# Side-chain substitutions in a nanobody against a bAvd-like domain-containing protein

Target sequence: MYNDFPKAHRYTLGGKIEDYFLGLLENIFISIYLPPETKIPRLITAISKLDGIKFFLQIAWENKCIPNEKYATLSENLNEIGRMLGGWKKGLENKEKKTPVEVHVDNEESIR

Starting nanobody sequence: EVQLLESGGGEVQPGGSLRLSCAASGFSSGISTDSWYRQAPGKQREWVSVILTWTLIAYAESVKGRFTISRDNAKNTLYLQMSSLRAEDTAVYYCAKQHFQPGVYPYIYWGQGTLVTVKP

The target was a bAvd-like domain-containing protein from the Parcubacteria group, possibly a single domain of it. The site was a largely hydrophobic, helical surface, including Phe21, Leu22, Leu25, Ile28, Phe29 and Ile32 along one stretch and Leu74, Ile81, Met84 and Trp88 along another. The starting nanobody (VHH) set CDR2 against target Phe21 and CDR1 against Leu25 and Ile81, while CDR3 covered Ile32, Met84 and Trp88.

All structures and binding effects described here were computed rather than measured. Each candidate was built from, and compared with, the best design so far, called the reference.

## Y105W

The CDR3 substitution Y105W was expected to hurt binding. Tyr105 had donated or accepted a hydrogen bond at target Ser31 and rested against Ile32 and Trp88. Tryptophan is bulkier and lacks the hydroxyl, but the candidate could not be placed reliably, so the cause remained uncertain.

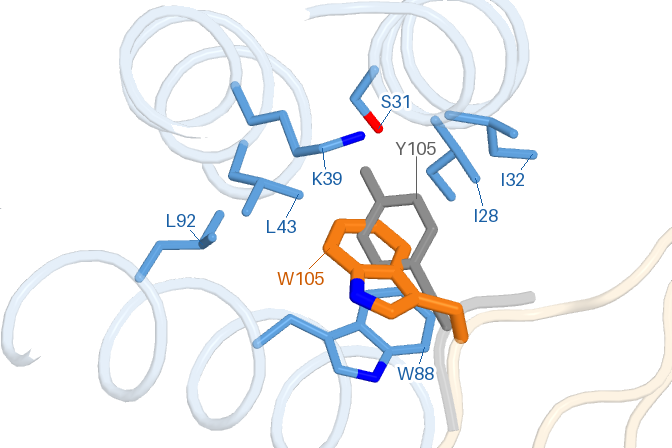
Y105W is shown with the old side chain in gray, the new one in orange and target residues, including Ser31, Ile32 and Trp88, in blue. These views use one predicted model apiece and draw its polar contacts as dashes; the text counts only contacts that most of the models share.

## Q98W

Q98W, also in CDR3, was likewise expected to hurt. Gln98 had only grazed target Ile28 and Ile32. An indole may have been too large for that space, although there was no dependable model of the complex to confirm this.

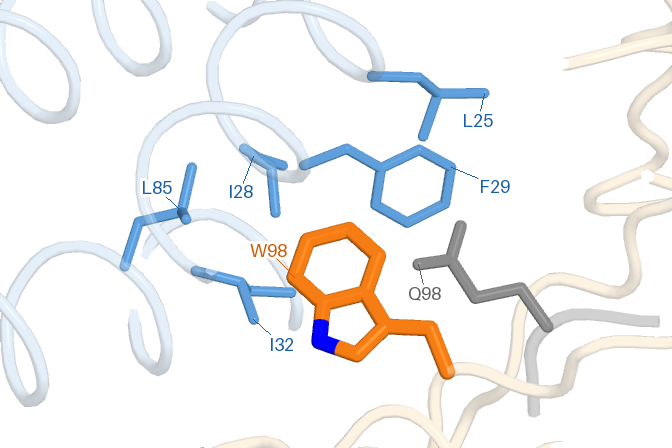
Q98W is shown near target Leu25, Ile28, Phe29 and Ile32.

## T33V and Q98L

Together, T33V in CDR1 and Q98L in CDR3 were expected to help greatly, and this candidate became the reference. Val33 lay against target Leu25 as threonine had, while Leu98 packed against Ile28, which glutamine had hardly reached. The nanobody shifted, giving up the hydrogen bonds from Tyr105 to target Ser31 and from the Val104 backbone to target Trp88, as well as the contact of Phe100 with that tryptophan.

Replacing polar groups with hydrocarbon on a nonpolar surface plausibly outweighed these losses. Neither substitution was tried alone, so the gain belonged to the pair.

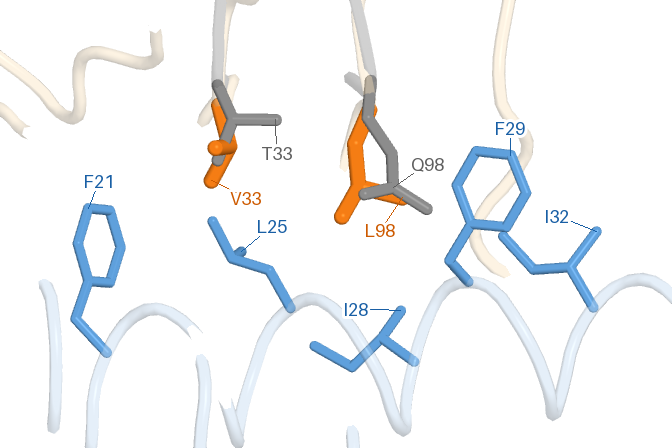
T33V and Q98L are shown with target Phe21, Leu25, Ile28, Phe29 and Ile32.

## Y59K

Y59K in CDR2 was expected to make little difference and was not kept. Tyrosine and lysine alike only skimmed target Glu18, so the added positive charge found no salt bridge there.

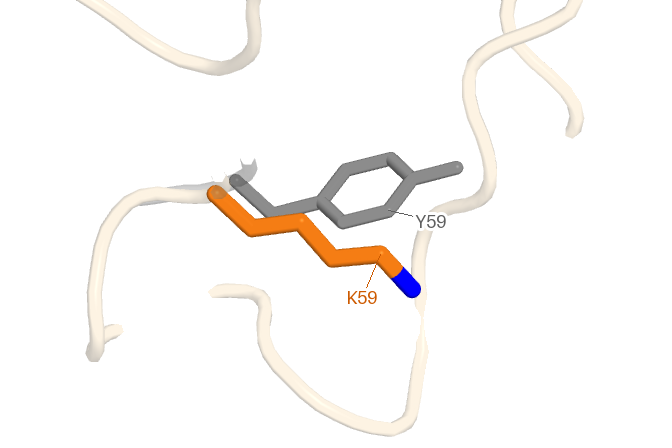
Y59K is shown with no target residue near enough to be drawn.

## Y107R

The CDR3 substitution Y107R was expected to help and was carried forward. Both side chains made only marginal contact with target Ile32, which left the improvement unexplained.

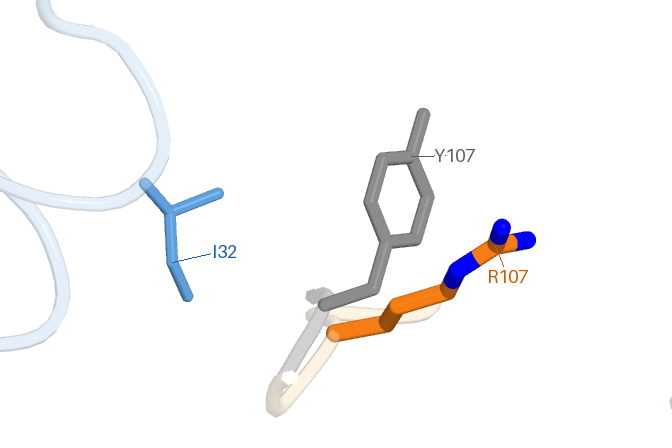
Y107R is shown beside target Ile32.

## I108V

Predicted binding was essentially unchanged by I108V in CDR3, and isoleucine stayed. The shorter valine still met target Phe29 and Ile32 but no longer reached Tyr33, suggesting that this last contact contributed little.

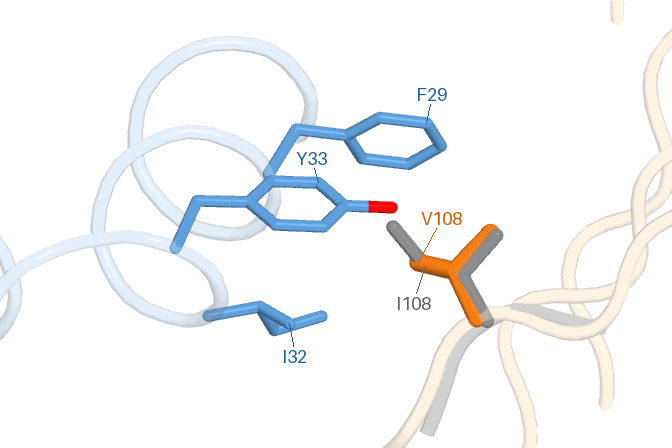
I108V is shown with target Phe29, Ile32 and Tyr33.

## P102Q

P102Q in CDR3 was expected neither to help nor to hurt, and the reference stood. Proline had rested on target Met84, which glutamine merely brushed, and binder Thr53 lost its contact with target Leu74. Neither contact appeared decisive in this setting.

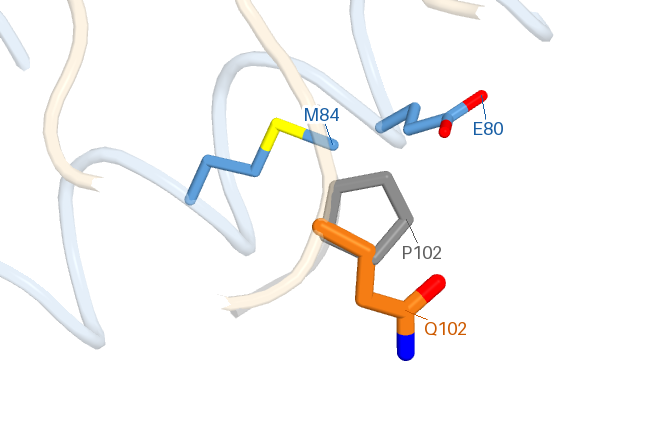
P102Q is shown near target Glu80 and Met84.

## Y105P

Placing proline at CDR3 position 105, Y105P, was expected to help and gave the new reference. Proline packed against target Trp88 as tyrosine had, and binder Phe100 gained a contact with target Leu85. Tyrosine had already lost its hydrogen bond when the nanobody shifted, so its hydroxyl was probably dispensable. Because proline restricts the backbone, it may have held the loop in a shape that seated Phe100 better.

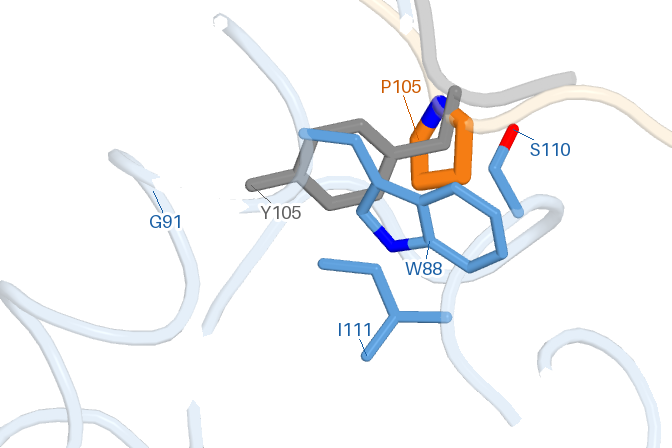
Y105P is shown with target Trp88, Gly91, Ser110 and Ile111.

## W54E

W54E in CDR2 was expected to help, and it too was adopted. Trp54 had leaned on target Lys70, whereas Glu54 made no persistent contact with the target, so no salt bridge could be credited. Elsewhere, binder Val33 gained target Phe21 and binder Leu52 gained target Leu78. Exchanging a bulky ring at the rim for a readily solvated group may have let the central residues settle closer.

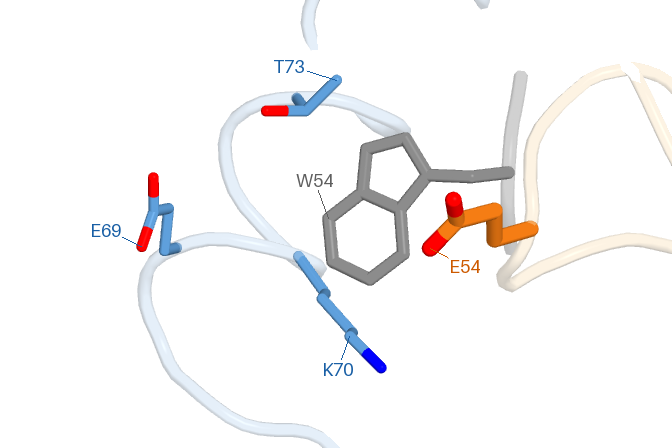
W54E is shown near target Glu69, Lys70 and Thr73.

## F100W

Enlarging a CDR3 aromatic ring through F100W was expected to hurt. Phe100 had fitted among target Ile28, Ile81, Met84 and Leu85. Tryptophan lost Leu85, and binder Val33 and Leu52 parted from target Phe21 and Leu78, respectively. The larger ring seemed to fit less well and to disturb packing beyond its own loop.

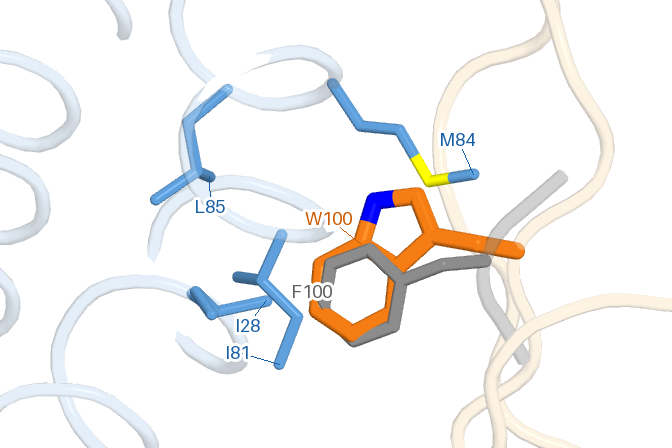
F100W is shown among target Ile28, Ile81, Met84 and Leu85.

## L56Y

In CDR2, L56Y was expected to hurt. Tyrosine preserved the contacts of leucine with target Phe21 and Leu74 and added Ile17, but binder Leu52 lost target Leu78 and binder Thr53 lost target Leu74. Its longer reach apparently came at the expense of its neighbours.

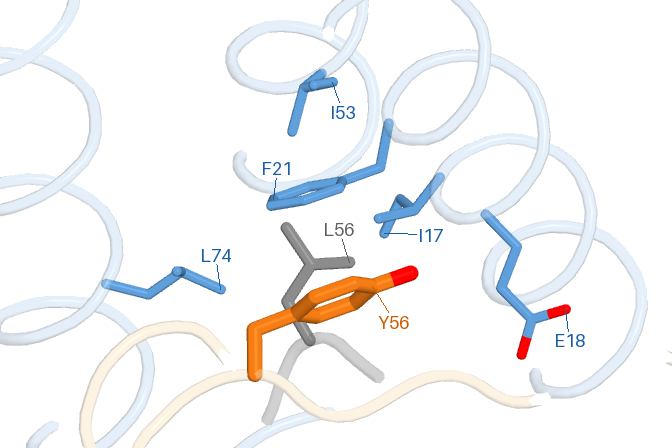
L56Y is shown with target Ile17, Phe21 and Leu74.

## Q101I

The expected effect of Q101I in CDR3 was neutral, and glutamine was retained. Both residues lay at the fringe of target Met84, and the candidate lost the contact between binder Phe100 and target Leu85. Added hydrophobicity seemed to offer little where the side chain scarcely reached the target.

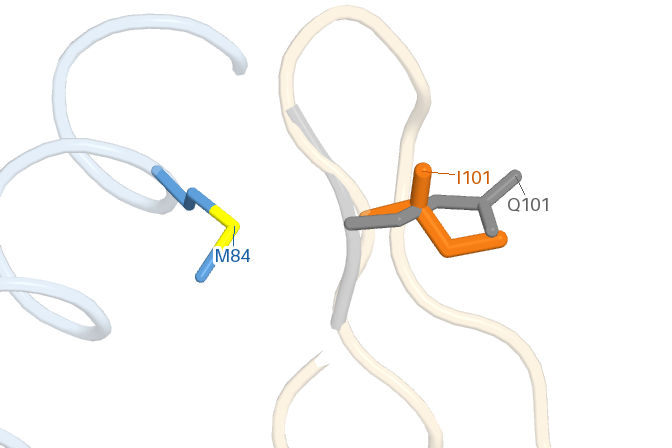
Q101I is shown beside target Met84.

## P106W

P106W in CDR3 was expected to hurt. Proline had packed only against target Trp88, while tryptophan also spread over Ile28, Ile32, Met84 and Leu85, and binder Pro102 gained target Met84. However, binder Phe100, Val33 and Leu52 lost target Leu85, Phe21 and Leu78, respectively. The indole may have competed with Phe100 for the same surface, and removing proline may also have loosened the loop.

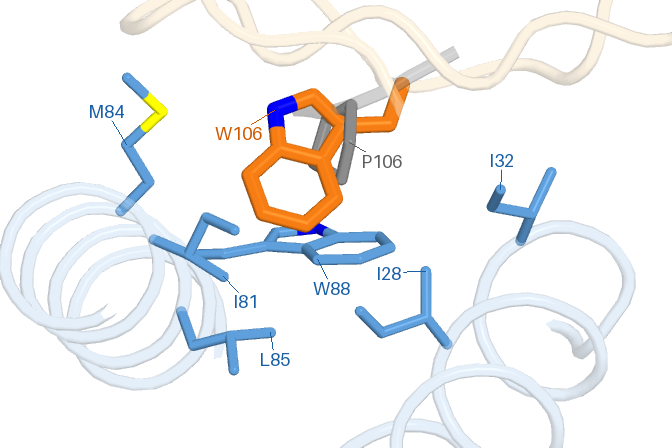
P106W is shown with target Ile28, Ile32, Met84, Leu85 and Trp88.

## F100P

The candidate carrying F100P was also expected to suffer a loss of binding. Of the target residues that had surrounded phenylalanine, proline reached only Met84. Binder Pro106 picked up target Ile32 and Met84, binder Leu52 traded target Leu78 for Asn77, and binder Val33 lost target Phe21. These adjustments evidently did not replace a ring that spanned the helices.

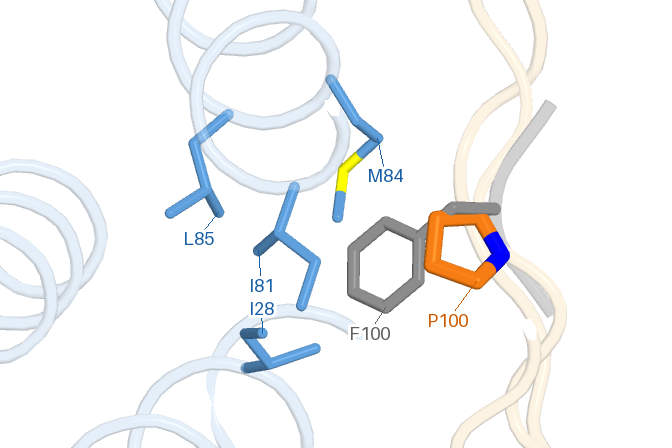
F100P is shown among target Ile28, Ile81, Met84 and Leu85.

## L52E

L52E in CDR2 was expected to hurt severely. Leu52 had sat within a cluster formed by target Phe21, Leu74, Leu78 and Ile81, and no trustworthy arrangement emerged with glutamate. The likely cause was the cost of burying a carboxylate among nonpolar groups, a cost that Glu54 at the rim would have escaped.

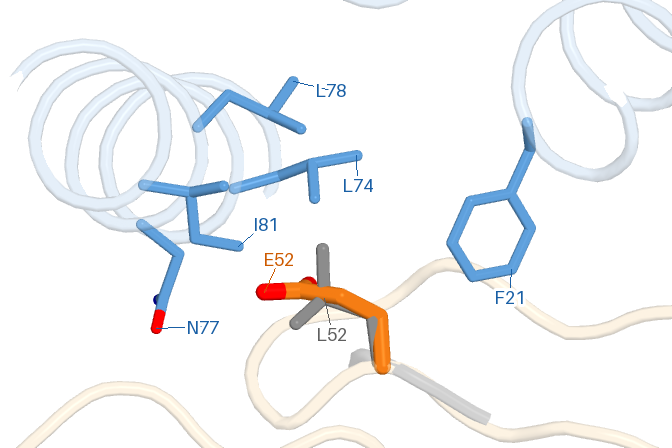
The L52E candidate is overlaid on the reference pose, with target Phe21, Leu74, Asn77, Leu78 and Ile81.

## P105I and P106L

Replacing adjacent CDR3 prolines through P105I and P106L was expected to hurt greatly. Both prolines had rested on target Trp88. Leu106 still did so, but Ile105 had no stable partner. The nanobody moved, bringing its Val104 onto target Met84 while its Val33, Leu52 and Phe100 lost target Phe21, Leu78 and Leu85, respectively. A more flexible loop was a plausible cause, although the effects of the two substitutions could not be separated.

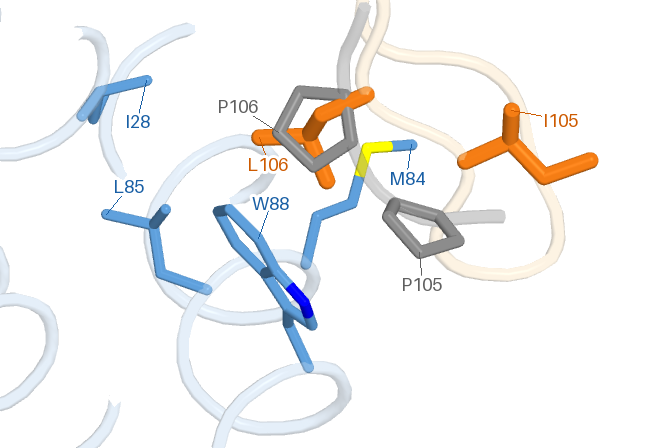
P105I and P106L are shown with target Ile28, Met84, Leu85 and Trp88.

## F100Y

Adding a hydroxyl through F100Y was expected to hurt. Tyr100 formed a hydrogen bond to the backbone of target Glu80 and packed against Glu80 and Met84, but left Ile28, Ile81 and Leu85. Binder Thr53 and Pro106 gained target Asn77 and Met84, respectively, while binder Val33 and Leu52 again lost target Phe21 and Leu78. Satisfying the hydroxyl appeared to draw the ring out of its hydrophobic seat.

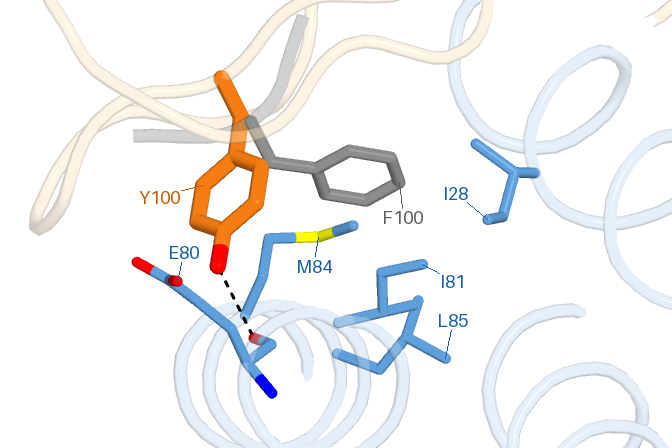
F100Y is shown with target Ile28, Glu80, Ile81, Met84 and Leu85.

## A58N and P106F

In combination, A58N in CDR2 and P106F in CDR3 were expected to hurt badly. Asn58 packed against target Leu22, where alanine had only grazed Glu18 and Leu22. Phe106 kept the contact of proline with target Trp88 and added Ile32, Met84 and Leu85. Meanwhile, binder Val33, Leu52 and Thr53 lost target Phe21, Leu78 and Leu74, respectively. The pattern recalled P106W, with local gains and distant losses, but Asn58 may also have contributed.

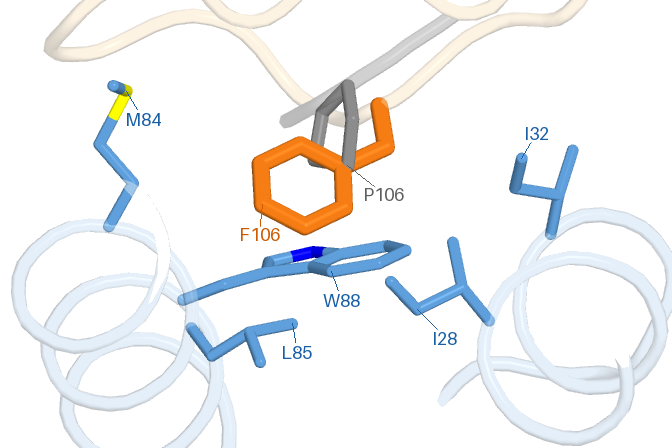
P106F is shown with target Ile28, Ile32, Met84, Leu85 and Trp88.

## The final design

The best design carried T33V, W54E, Q98L, Y105P and Y107R. It was predicted to bind far better than the starting nanobody, and its interface was modelled with confidence.

Final sequence: EVQLLESGGGEVQPGGSLRLSCAASGFSSGISVDSWYRQAPGKQREWVSVILTETLIAYAESVKGRFTISRDNAKNTLYLQMSSLRAEDTAVYYCAKLHFQPGVPPRIYWGQGTLVTVKP

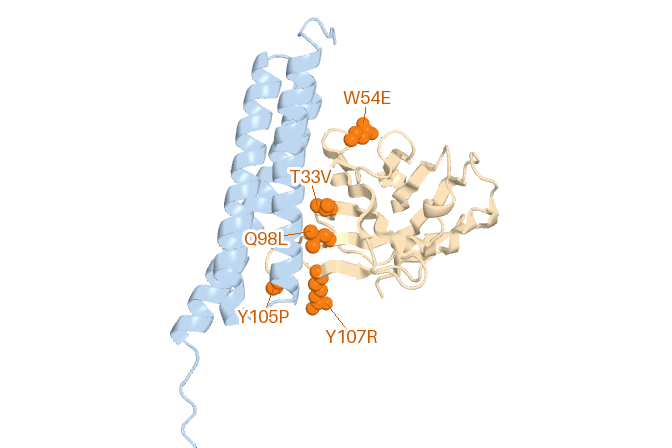
The final complex is shown with the target in pale blue, the binder in pale orange and the side chains that differ from the start as orange spheres.

## What the predictions favored

The predictions favored closely fitted, nonpolar side chains across the target's helices. In CDR1 and CDR2, Ile31, Val33, Val50, Leu52 and Leu56 covered the target surface formed by Phe21, Leu25, Leu74, Leu78 and Ile81, with binder Thr53 and Thr55 alongside. From the framework, Trp47 met target Leu22 and Lys64 formed a salt bridge with target Glu18.

In CDR3, the preference was for aliphatic residues against target Ile28, Phe29 and Ile32: leucine at 98, introduced together with Val33, and isoleucine or valine at 108. Phenylalanine at 100 bridged target Ile28, Ile81, Met84 and Leu85 and outperformed tryptophan, tyrosine and proline. Prolines at 105 and 106 suited target Trp88. Charged residues were favored over aromatics at the peripheral binder positions 54 and 107, while the substitutions tried at 59, 101 and 102 mattered little.

The predictions argued against a buried charge at binder position 52, tyrosine at 56, tryptophan at 98 or 105, and bulky replacements for Pro106. A side chain that touched more of the target, or added a hydrogen bond, was a poor exchange when the hydrophobic packing of Val33, Leu52 or Phe100 loosened with it.